# A nanobody against Bacillus thioredoxin, edit by edit

The target was thioredoxin from Bacillus: MKVIKFKQNACRPCQMLENFHTFELGVEPDITYNLSNGDDESINAAMKFGIMAAPVLVLVDDDENEIERIVGFDGKQDLIRDMFLKAGRIEG

The starting nanobody, numbered sequentially along its chain, was: QVQLVESGGGLVQAGGSLRLSCAASGRTFSISAMGWFRRAPGKEREFVATIAFGIGLTFYTDSVKGRFTISRDHAKNTVSLQMNSLRPEDTAVYYCAALVSPRFSPAAETWNYWGQGTRVTVSA

Predicted complex (target, then binder):
Amino acid sequence: MKVIKFKQNACRPCQMLENFHTFELGVEPDITYNLSNGDDESINAAMKFGIMAAPVLVLVDDDENEIERIVGFDGKQDLIRDMFLKAGRIEG
Amino acid sequence: QVQLVESGGGLVQAGGSLRLSCAASGRTFSISAMGWFRRAPGKEREFVATIAFGIGLTFYTDSVKGRFTISRDHAKNTVSLQMNSLRPEDTAVYYCAALVSPRFSPAAETWNYWGQGTRVTVSA
Repeated sequence: MKVIKFKQNACRPCQMLENFHTFELGVEPDITYNLSNGDDESINAAMKFGIMAAPVLVLVDDDENEIERIVGFDGKQDLIRDMFLKAGRIEG
Repeated sequence: QVQLVESGGGLVQAGGSLRLSCAASGRTFSISAMGWFRRAPGKEREFVATIAFGIGLTFYTDSVKGRFTISRDHAKNTVSLQMNSLRPEDTAVYYCAALVSPRFSPAAETWNYWGQGTRVTVSA
């Protein structure tokens, strides 16, 4: 399983999510797409997963099929920790 | 509870341009995206373009990239589709659509509100 993050520039919840997973959980997503970059890879990924907000975390299986997603940051810190636990990126 | 009204369709020669507009009214606060689909004679509706309101991101089907531009007038609850370099293959009824879901899909059946359609005919 992998964790994919979608973000934008000038996005306060994106910064809060990044601070949380980086400094509090000590973990990085397996893939990060910054939608503000406008590159084809990020846009195609956003279309594939139907991304319409930022930030979004998506837990995927080995074939990149979506298992679950978390939209936004506020009030979701426990859900975010659980997602990284499910992916095996942090230990319980 | 959302009404969508399209305008701007018509007859144009290949290589020409048209600008479609769609005005949304009613309970518009829940709309997360607006977009355009088209139906050519004898075909199913196909996705053309959308703008996602929360992130301001635009998505286009491959056949219109670089030629069509979707834009939003936030103050008027209006989206527009600027169609340049039109081809006979662009001939269709164009439908405005609105989505209230937190997830985008190009599948027409997942969209919640639809306009009546405006006809675009591109002659050779």

Every structure and outcome here reflects a computed prediction of the interface, and none was measured at the bench.

## CDR2 and the target loops

Step 1 made the edit Gly54→Ile in the binder's CDR2, and predicted affinity stayed about the same. The glycine had only grazed target Met52, whereas the isoleucine packed against the next residue of that loop, Ala53. The added nonpolar contact brought no evident benefit, so the starting design remained the current lead.

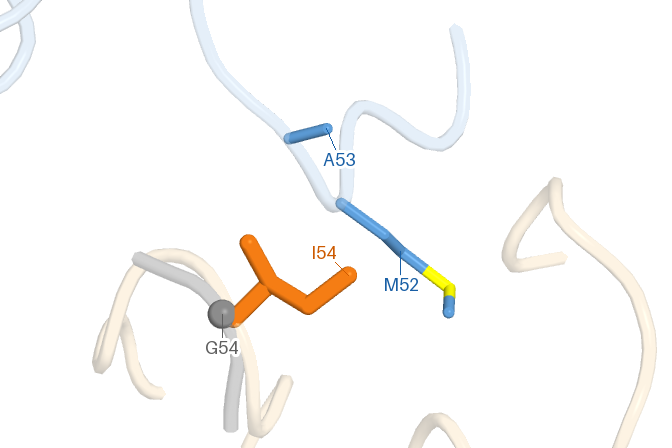
Gly54→Ile beside target Met52 and Ala53, with the old residue in gray, the new side chain in orange and target residues in blue. In every panel, a dashed line is a polar contact in that particular model; the text follows the consensus of the predictions, so the two can differ.

Step 2, Ile55→Phe, was expected to reduce affinity. Ile55 had made a backbone hydrogen bond to target Gln8 and nestled among Gln8, Met52, Ala53 and Ala54, all in target loops. With phenylalanine, the binder could not be placed reliably. A broad, rigid ring probably fitted this space less well than an aliphatic chain, and the edit was dropped.

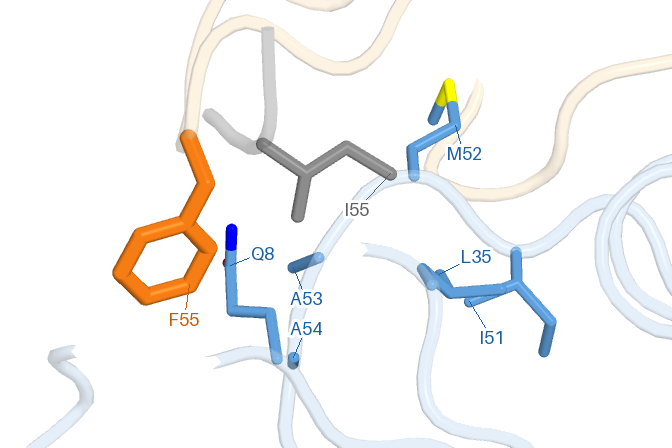
Ile55→Phe among target Gln8, Leu35 and the stretch from Ile51 to Ala54.

## CDR3 and its CDR2 neighbors

Step 3 combined Leu57→Ile in CDR2 with Leu99→Tyr in CDR3, and the predicted effect was negative. Leu57 had rested on the target's helical residues Leu35 and Ile43, and Leu99 on target Met52. The variant's binding geometry was uncertain. Either branching closer to the backbone at 57 or a bulky phenol at 99 could have disturbed the fit, and neither edit was kept.

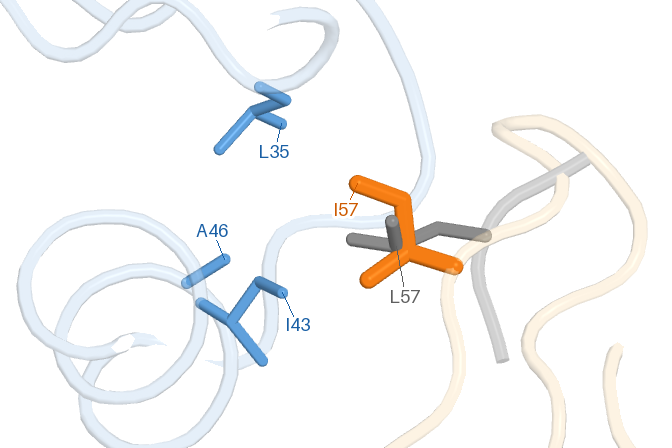
Leu57→Ile near target Leu35, Ile43 and Ala46.

In step 4, Phe104→Ser in CDR3 was computed to be unfavorable. The phenylalanine had lain against target Met47, Gly50 and Met52, with a hydrogen bond between its backbone and that of Gly50. No dependable arrangement emerged for the variant. Serine could in principle make the same backbone bond, so the likelier cost was the missing ring, a good partner for polarizable methionine side chains. Phe104 stayed.

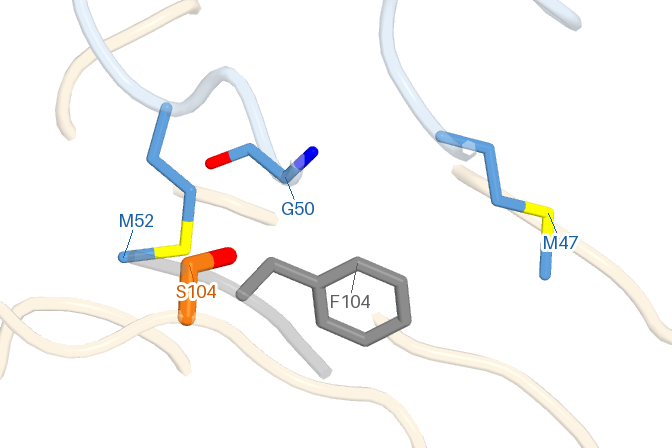
Phe104→Ser, with the variant laid onto the earlier design's pose, beside target Met47, Gly50 and Met52.

Predicted affinity decreased with step 5, Arg103→Leu. This CDR3 arginine had formed a salt bridge with target Glu66 and packed against Gly50 and the strand residue Arg69, despite sharing the latter's positive charge. The leucine variant had no well-defined placement. Losing the salt bridge and the long reach presumably outweighed any relief from charge repulsion, and the arginine was retained.

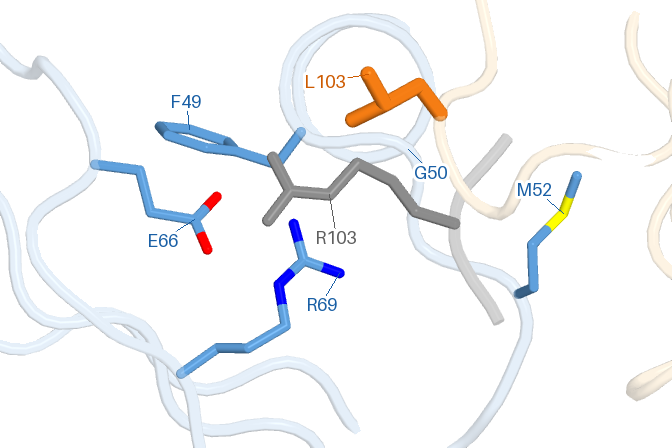
Arg103→Leu with target Phe49, Gly50, Met52, Glu66 and Arg69.

Step 6, Ile55→Met in CDR2, was predicted to be harmless but no improvement. Methionine kept the packing against target Gln8, Met52, Ala53 and Ala54, although the backbone hydrogen bond to Gln8 was no longer seen. A flexible nonpolar chain apparently adapted to this space where phenylalanine had not. The current lead kept its isoleucine.

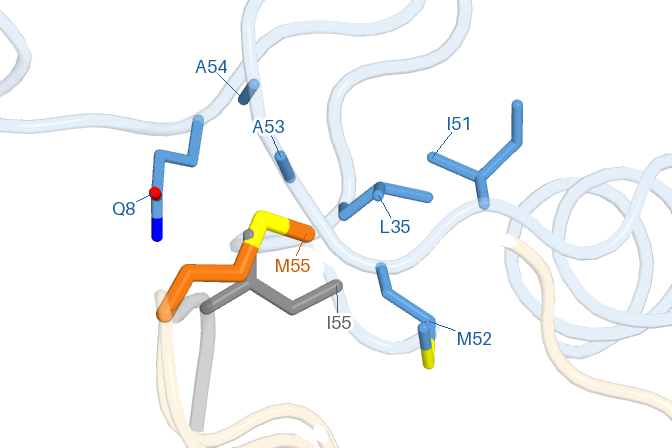
Ile55→Met among target Gln8, Leu35 and the stretch from Ile51 to Ala54.

Step 7 paired Phe59→Leu in CDR2 with Phe104→Trp in CDR3 and was predicted to be harmful. Phe59 had covered Ala46 and Met47 on a target helix, and Phe104 had shared Met47 while reaching the adjoining loop. The new contacts could not be read with confidence. Leucine may have covered too little of the helix, or tryptophan may have crowded the loop. Both phenylalanines remained.

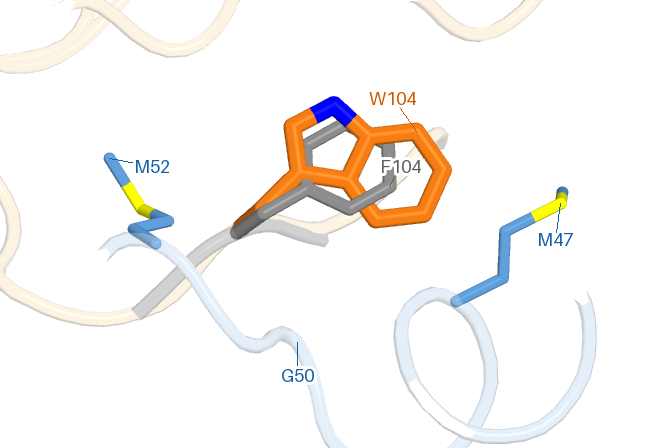
Phe104→Trp beside target Met47, Gly50 and Met52.

## Around target Met52

Step 8, Ala52→Leu in the binder's CDR2, was expected to enhance affinity greatly. The alanine had already touched target Met52, and the leucine packed against that same residue. The gain therefore seemed to come from fuller burial of an existing partner, with leucine filling space that a lone methyl group had left open. This variant became the current lead.

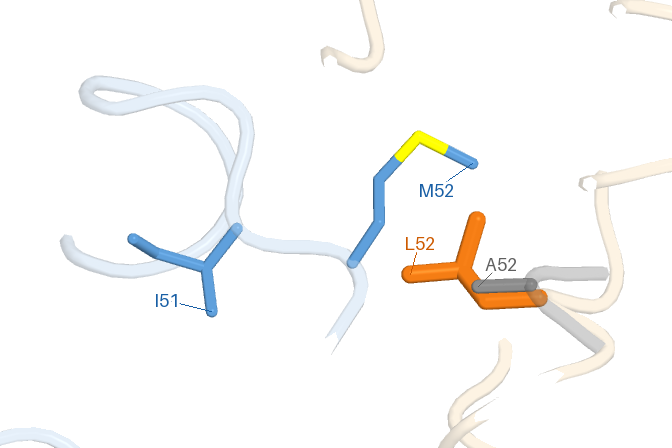
Binder Ala52→Leu next to target Ile51 and Met52.

Step 9 introduced Arg103→Tyr and Phe104→Leu, and predicted affinity decreased sharply. In the current lead, these CDR3 neighbors had supplied the salt bridge to target Glu66 and the aromatic packing across Met47, Gly50 and Met52. The variant found no convincing seat on the target. Tyrosine lacks the charge and leucine the flat ring, so either loss could have contributed, and the pair was discarded.

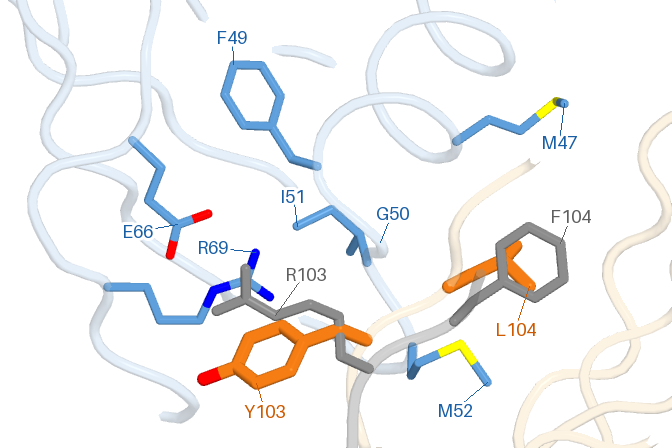
Arg103→Tyr and Phe104→Leu with target residues including Met47, Gly50, Met52, Glu66 and Arg69.

For step 10, Pro102→Glu in CDR3, the predicted effect was positive. Proline and glutamate alike only brushed target Gly50 and Met52, so the contacts did not explain the gain. Releasing proline's backbone constraint might have helped the neighboring Arg103 and Phe104 settle, but that was conjecture. Glu102 joined Leu52 in the current lead.

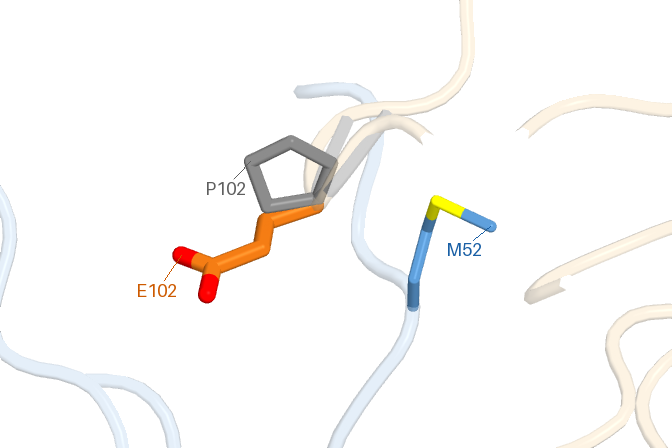
Pro102→Glu near target Met52.

Step 11, Ile55→Asn, was computed to be strongly unfavorable. Asparagine still lay against target Gln8, but the backbone hydrogen bond was gone, as was the packing against target Met52 and Ala53. The two side chains are broadly similar in size, which suggested that a polar amide was a poor match for this largely nonpolar patch. Ile55 was kept.

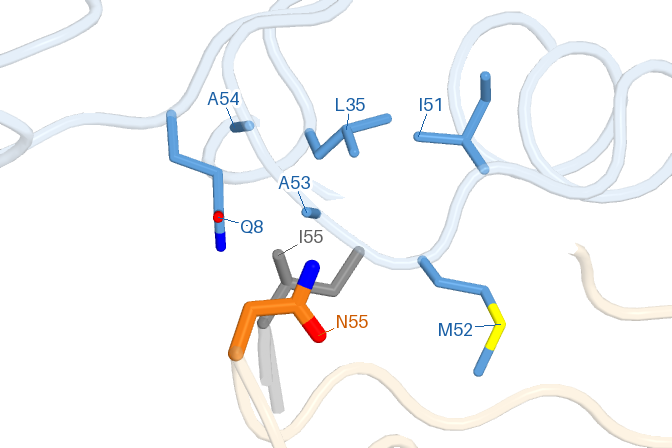
Ile55→Asn among target Gln8, Leu35 and the stretch from Ile51 to Ala54.

## CDR2 between helix and loop

Step 12 brought Gly54→Ile together with Leu57→Val, and predicted affinity increased. Gly54 had no consistent target contact in the current lead, while Ile54 lightly touched target Met52 and Ala53. Val57 kept the contact with target Leu35 but gave up Ile43. These changes offered no clear reason for the gain. Gly54→Ile alone had been neutral, but in a different background, so neither edit could take sole credit. Both were carried forward.

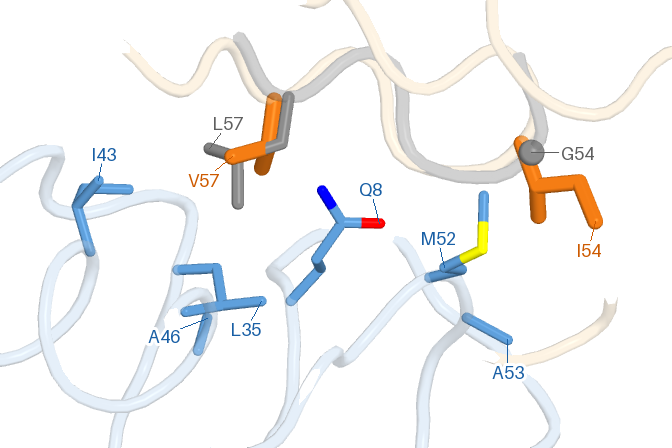
Leu57→Val and Gly54→Ile with target Gln8, Leu35, Ile43, Ala46, Met52 and Ala53.

In step 13, Leu52→Phe with Ile54→Ser was expected to reduce affinity substantially. Phe52 reached target Met47 as well as Met52, Ser54 stayed as marginal as the isoleucine had been, and binder Ile55 gained a contact with target Ala54. Elsewhere, however, framework Phe47 lost target Met47, binder Phe59 lost target Ala46, and framework Lys65 lost its hydrogen bond to target Asn44. The larger ring may have wedged the binder away from the helix, although a part for the serine could not be excluded. Neither edit was retained.

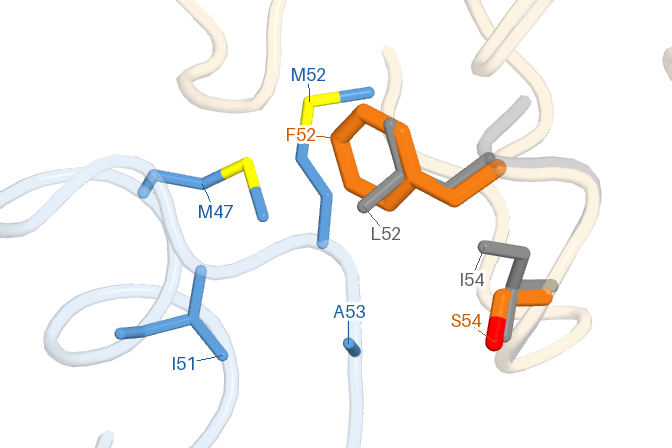
Binder Leu52→Phe and Ile54→Ser beside target Met47, Ile51, Met52 and Ala53.

## The rim of the interface

Step 14, Ser101→Asp with Asn112→Asp, was predicted to be very harmful. Of these two CDR3 residues, Ser101 had only skimmed target Met52, and Asn112 had made no lasting contact. The variant's placement was unreliable, and such sparse contacts could not account for the drop. Two more negative charges in a loop already carrying Glu102 may have altered its conformation. The current lead was unchanged.

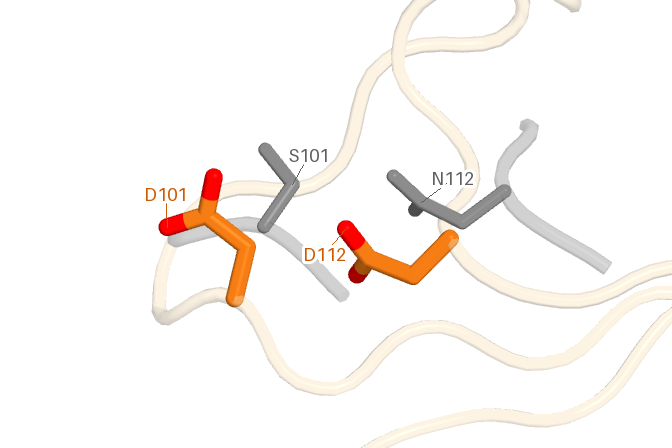
Ser101→Asp and Asn112→Asp, with no target residue close enough to be drawn.

Step 15 combined Ala33→Ser in CDR1 with Glu102→His in CDR3, for a negative predicted effect. Before and after, position 33 made glancing contact with target Met52, and position 102 with target Gly50 and Met52. The contacts thus left the result unexplained. A new hydroxyl near the methionine and the loss of the glutamate's charge were both possible causes, and the pair was set aside.

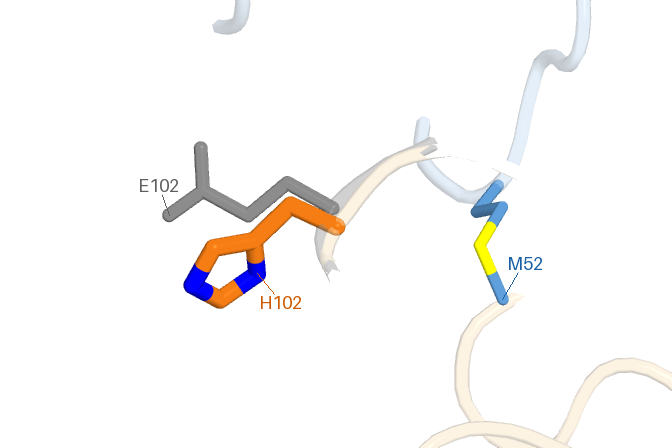
Glu102→His near target Met52.

## CDR2 and CDR3 along the Gly50–Ala53 loop

Step 16, the reversion Leu52→Ala, was computed to be unfavorable. Alanine still packed against target Met52, as the leucine had, but offered much less nonpolar surface. This agreed with step 8 and suggested that filling the space beside the methionine still mattered after the intervening edits. Leu52 stayed in the current lead.

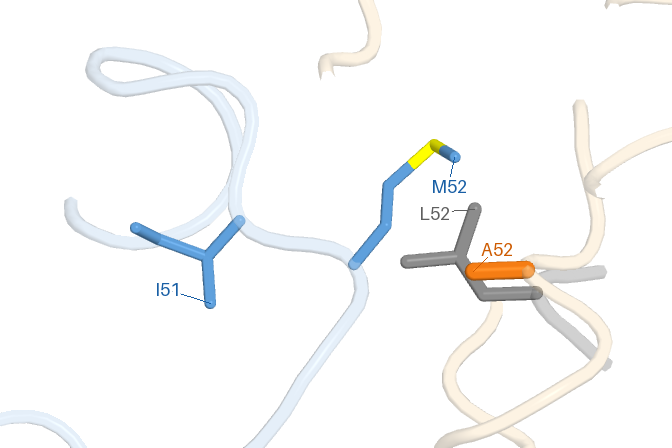
Binder Leu52→Ala next to target Ile51 and Met52.

With step 17, Arg103→Ala, predicted affinity decreased steeply. The arginine had paired with target Glu66 and leaned on Gly50 and Arg69, and without it the complex was poorly defined. A methyl group can supply neither the charge nor the reach. Taken with the leucine result, this argued that nonpolar side chains were poor substitutes here, and Arg103 was kept.

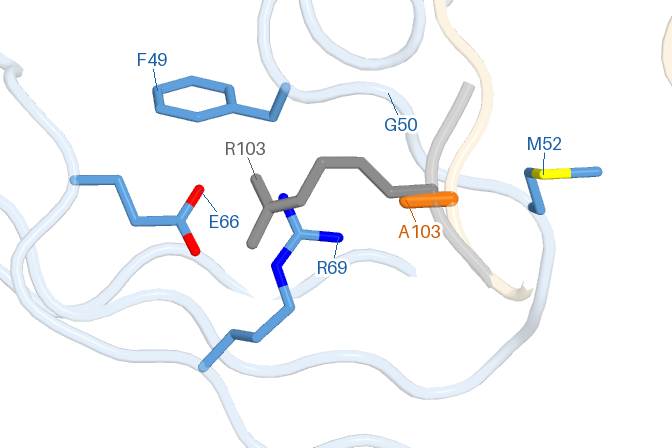
Arg103→Ala with target Phe49, Gly50, Met52, Glu66 and Arg69.

Step 18 made Leu52→Val and Ile55→Tyr, and the predicted effect was strongly negative. Both original residues had pressed on target Met52, with Ile55 also engaging Gln8 and Ala53. The variant gave no trustworthy view of the interface. Valine shortened the side chain at 52 and tyrosine put a ring at 55, each echoing an earlier unfavorable edit, but their shares could not be separated. Both were rejected.

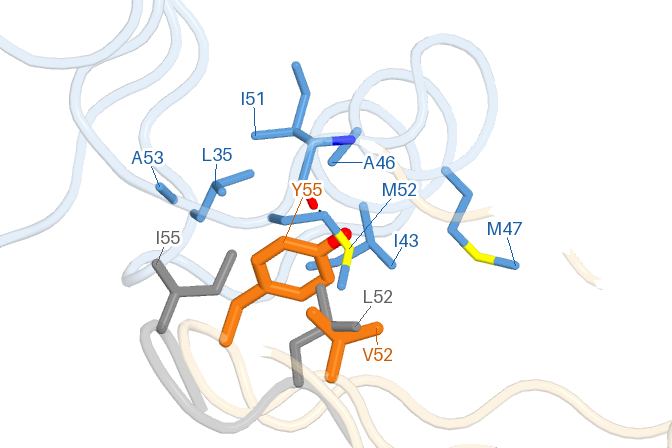
Binder Ile55→Tyr and Leu52→Val with target residues including Leu35, Ile43, Met47, Met52 and Ala53.

Step 19, Ser101→Ile in CDR3, was expected to reduce affinity markedly. The serine had made only faint contact with target Met52, yet the isoleucine variant could not be positioned with any certainty. Direct contacts did not explain this. A small residue may have been needed to maintain the shape of CDR3, an inference that also fitted step 14. The serine was retained.

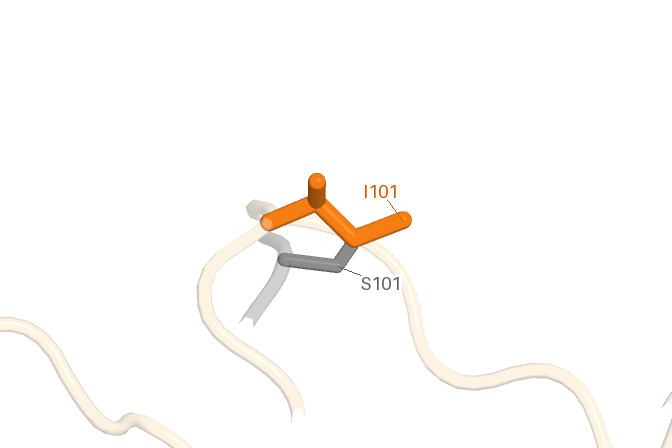
Ser101→Ile, with no target residue close enough to be drawn.

## The whole interface

The best design overall came from step 12 and carried Ala52→Leu, Gly54→Ile, Leu57→Val and Pro102→Glu. Its interface was modelled with confidence, and its predicted affinity was far above that of the starting design.

Its sequence was: QVQLVESGGGLVQAGGSLRLSCAASGRTFSISAMGWFRRAPGKEREFVATILFIIGVTFYTDSVKGRFTISRDHAKNTVSLQMNSLRPEDTAVYYCAALVSERFSPAAETWNYWGQGTRVTVSA

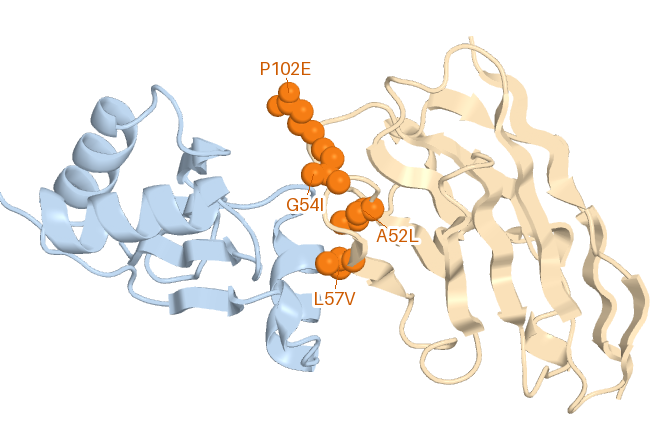
The final complex, with the target in pale blue, the binder in pale orange and the side chains that differ from the start as orange spheres.

The predictions favored a binder that surrounded target Met52 and Met47 with well-fitted nonpolar side chains. Binder Leu52, Ile55, Leu99 and Phe104 converged on Met52, while Phe47, Phe59 and Phe104 covered Met47, and Val57 extended the patch to target Leu35. Polar links bordered this core, with hydrogen bonds from binder Ile55 to target Gln8, Phe104 to Gly50 and Lys65 to Asn44, and the salt bridge from Arg103 to Glu66.

At binder position 52, the predictions preferred leucine, a medium-sized aliphatic residue, to alanine. Valine and phenylalanine there fared poorly too, though only in paired edits. Position 55 favored a nonpolar chain without a ring, either isoleucine or methionine. Position 103 favored arginine's length and positive charge, and position 104 the phenylalanine ring. At the rim, the preference was for a small serine at 101 and glutamate over proline at 102, while Ile54 and Val57 showed a benefit only when introduced together.

The predictions argued against aromatic rings or a polar amide at 55, nonpolar replacements at 103, loss of the ring at 104 and extra bulk at 101. They also suggested that a new contact near target Met52 was not worth having if it cost the binder its hold on the neighboring helix.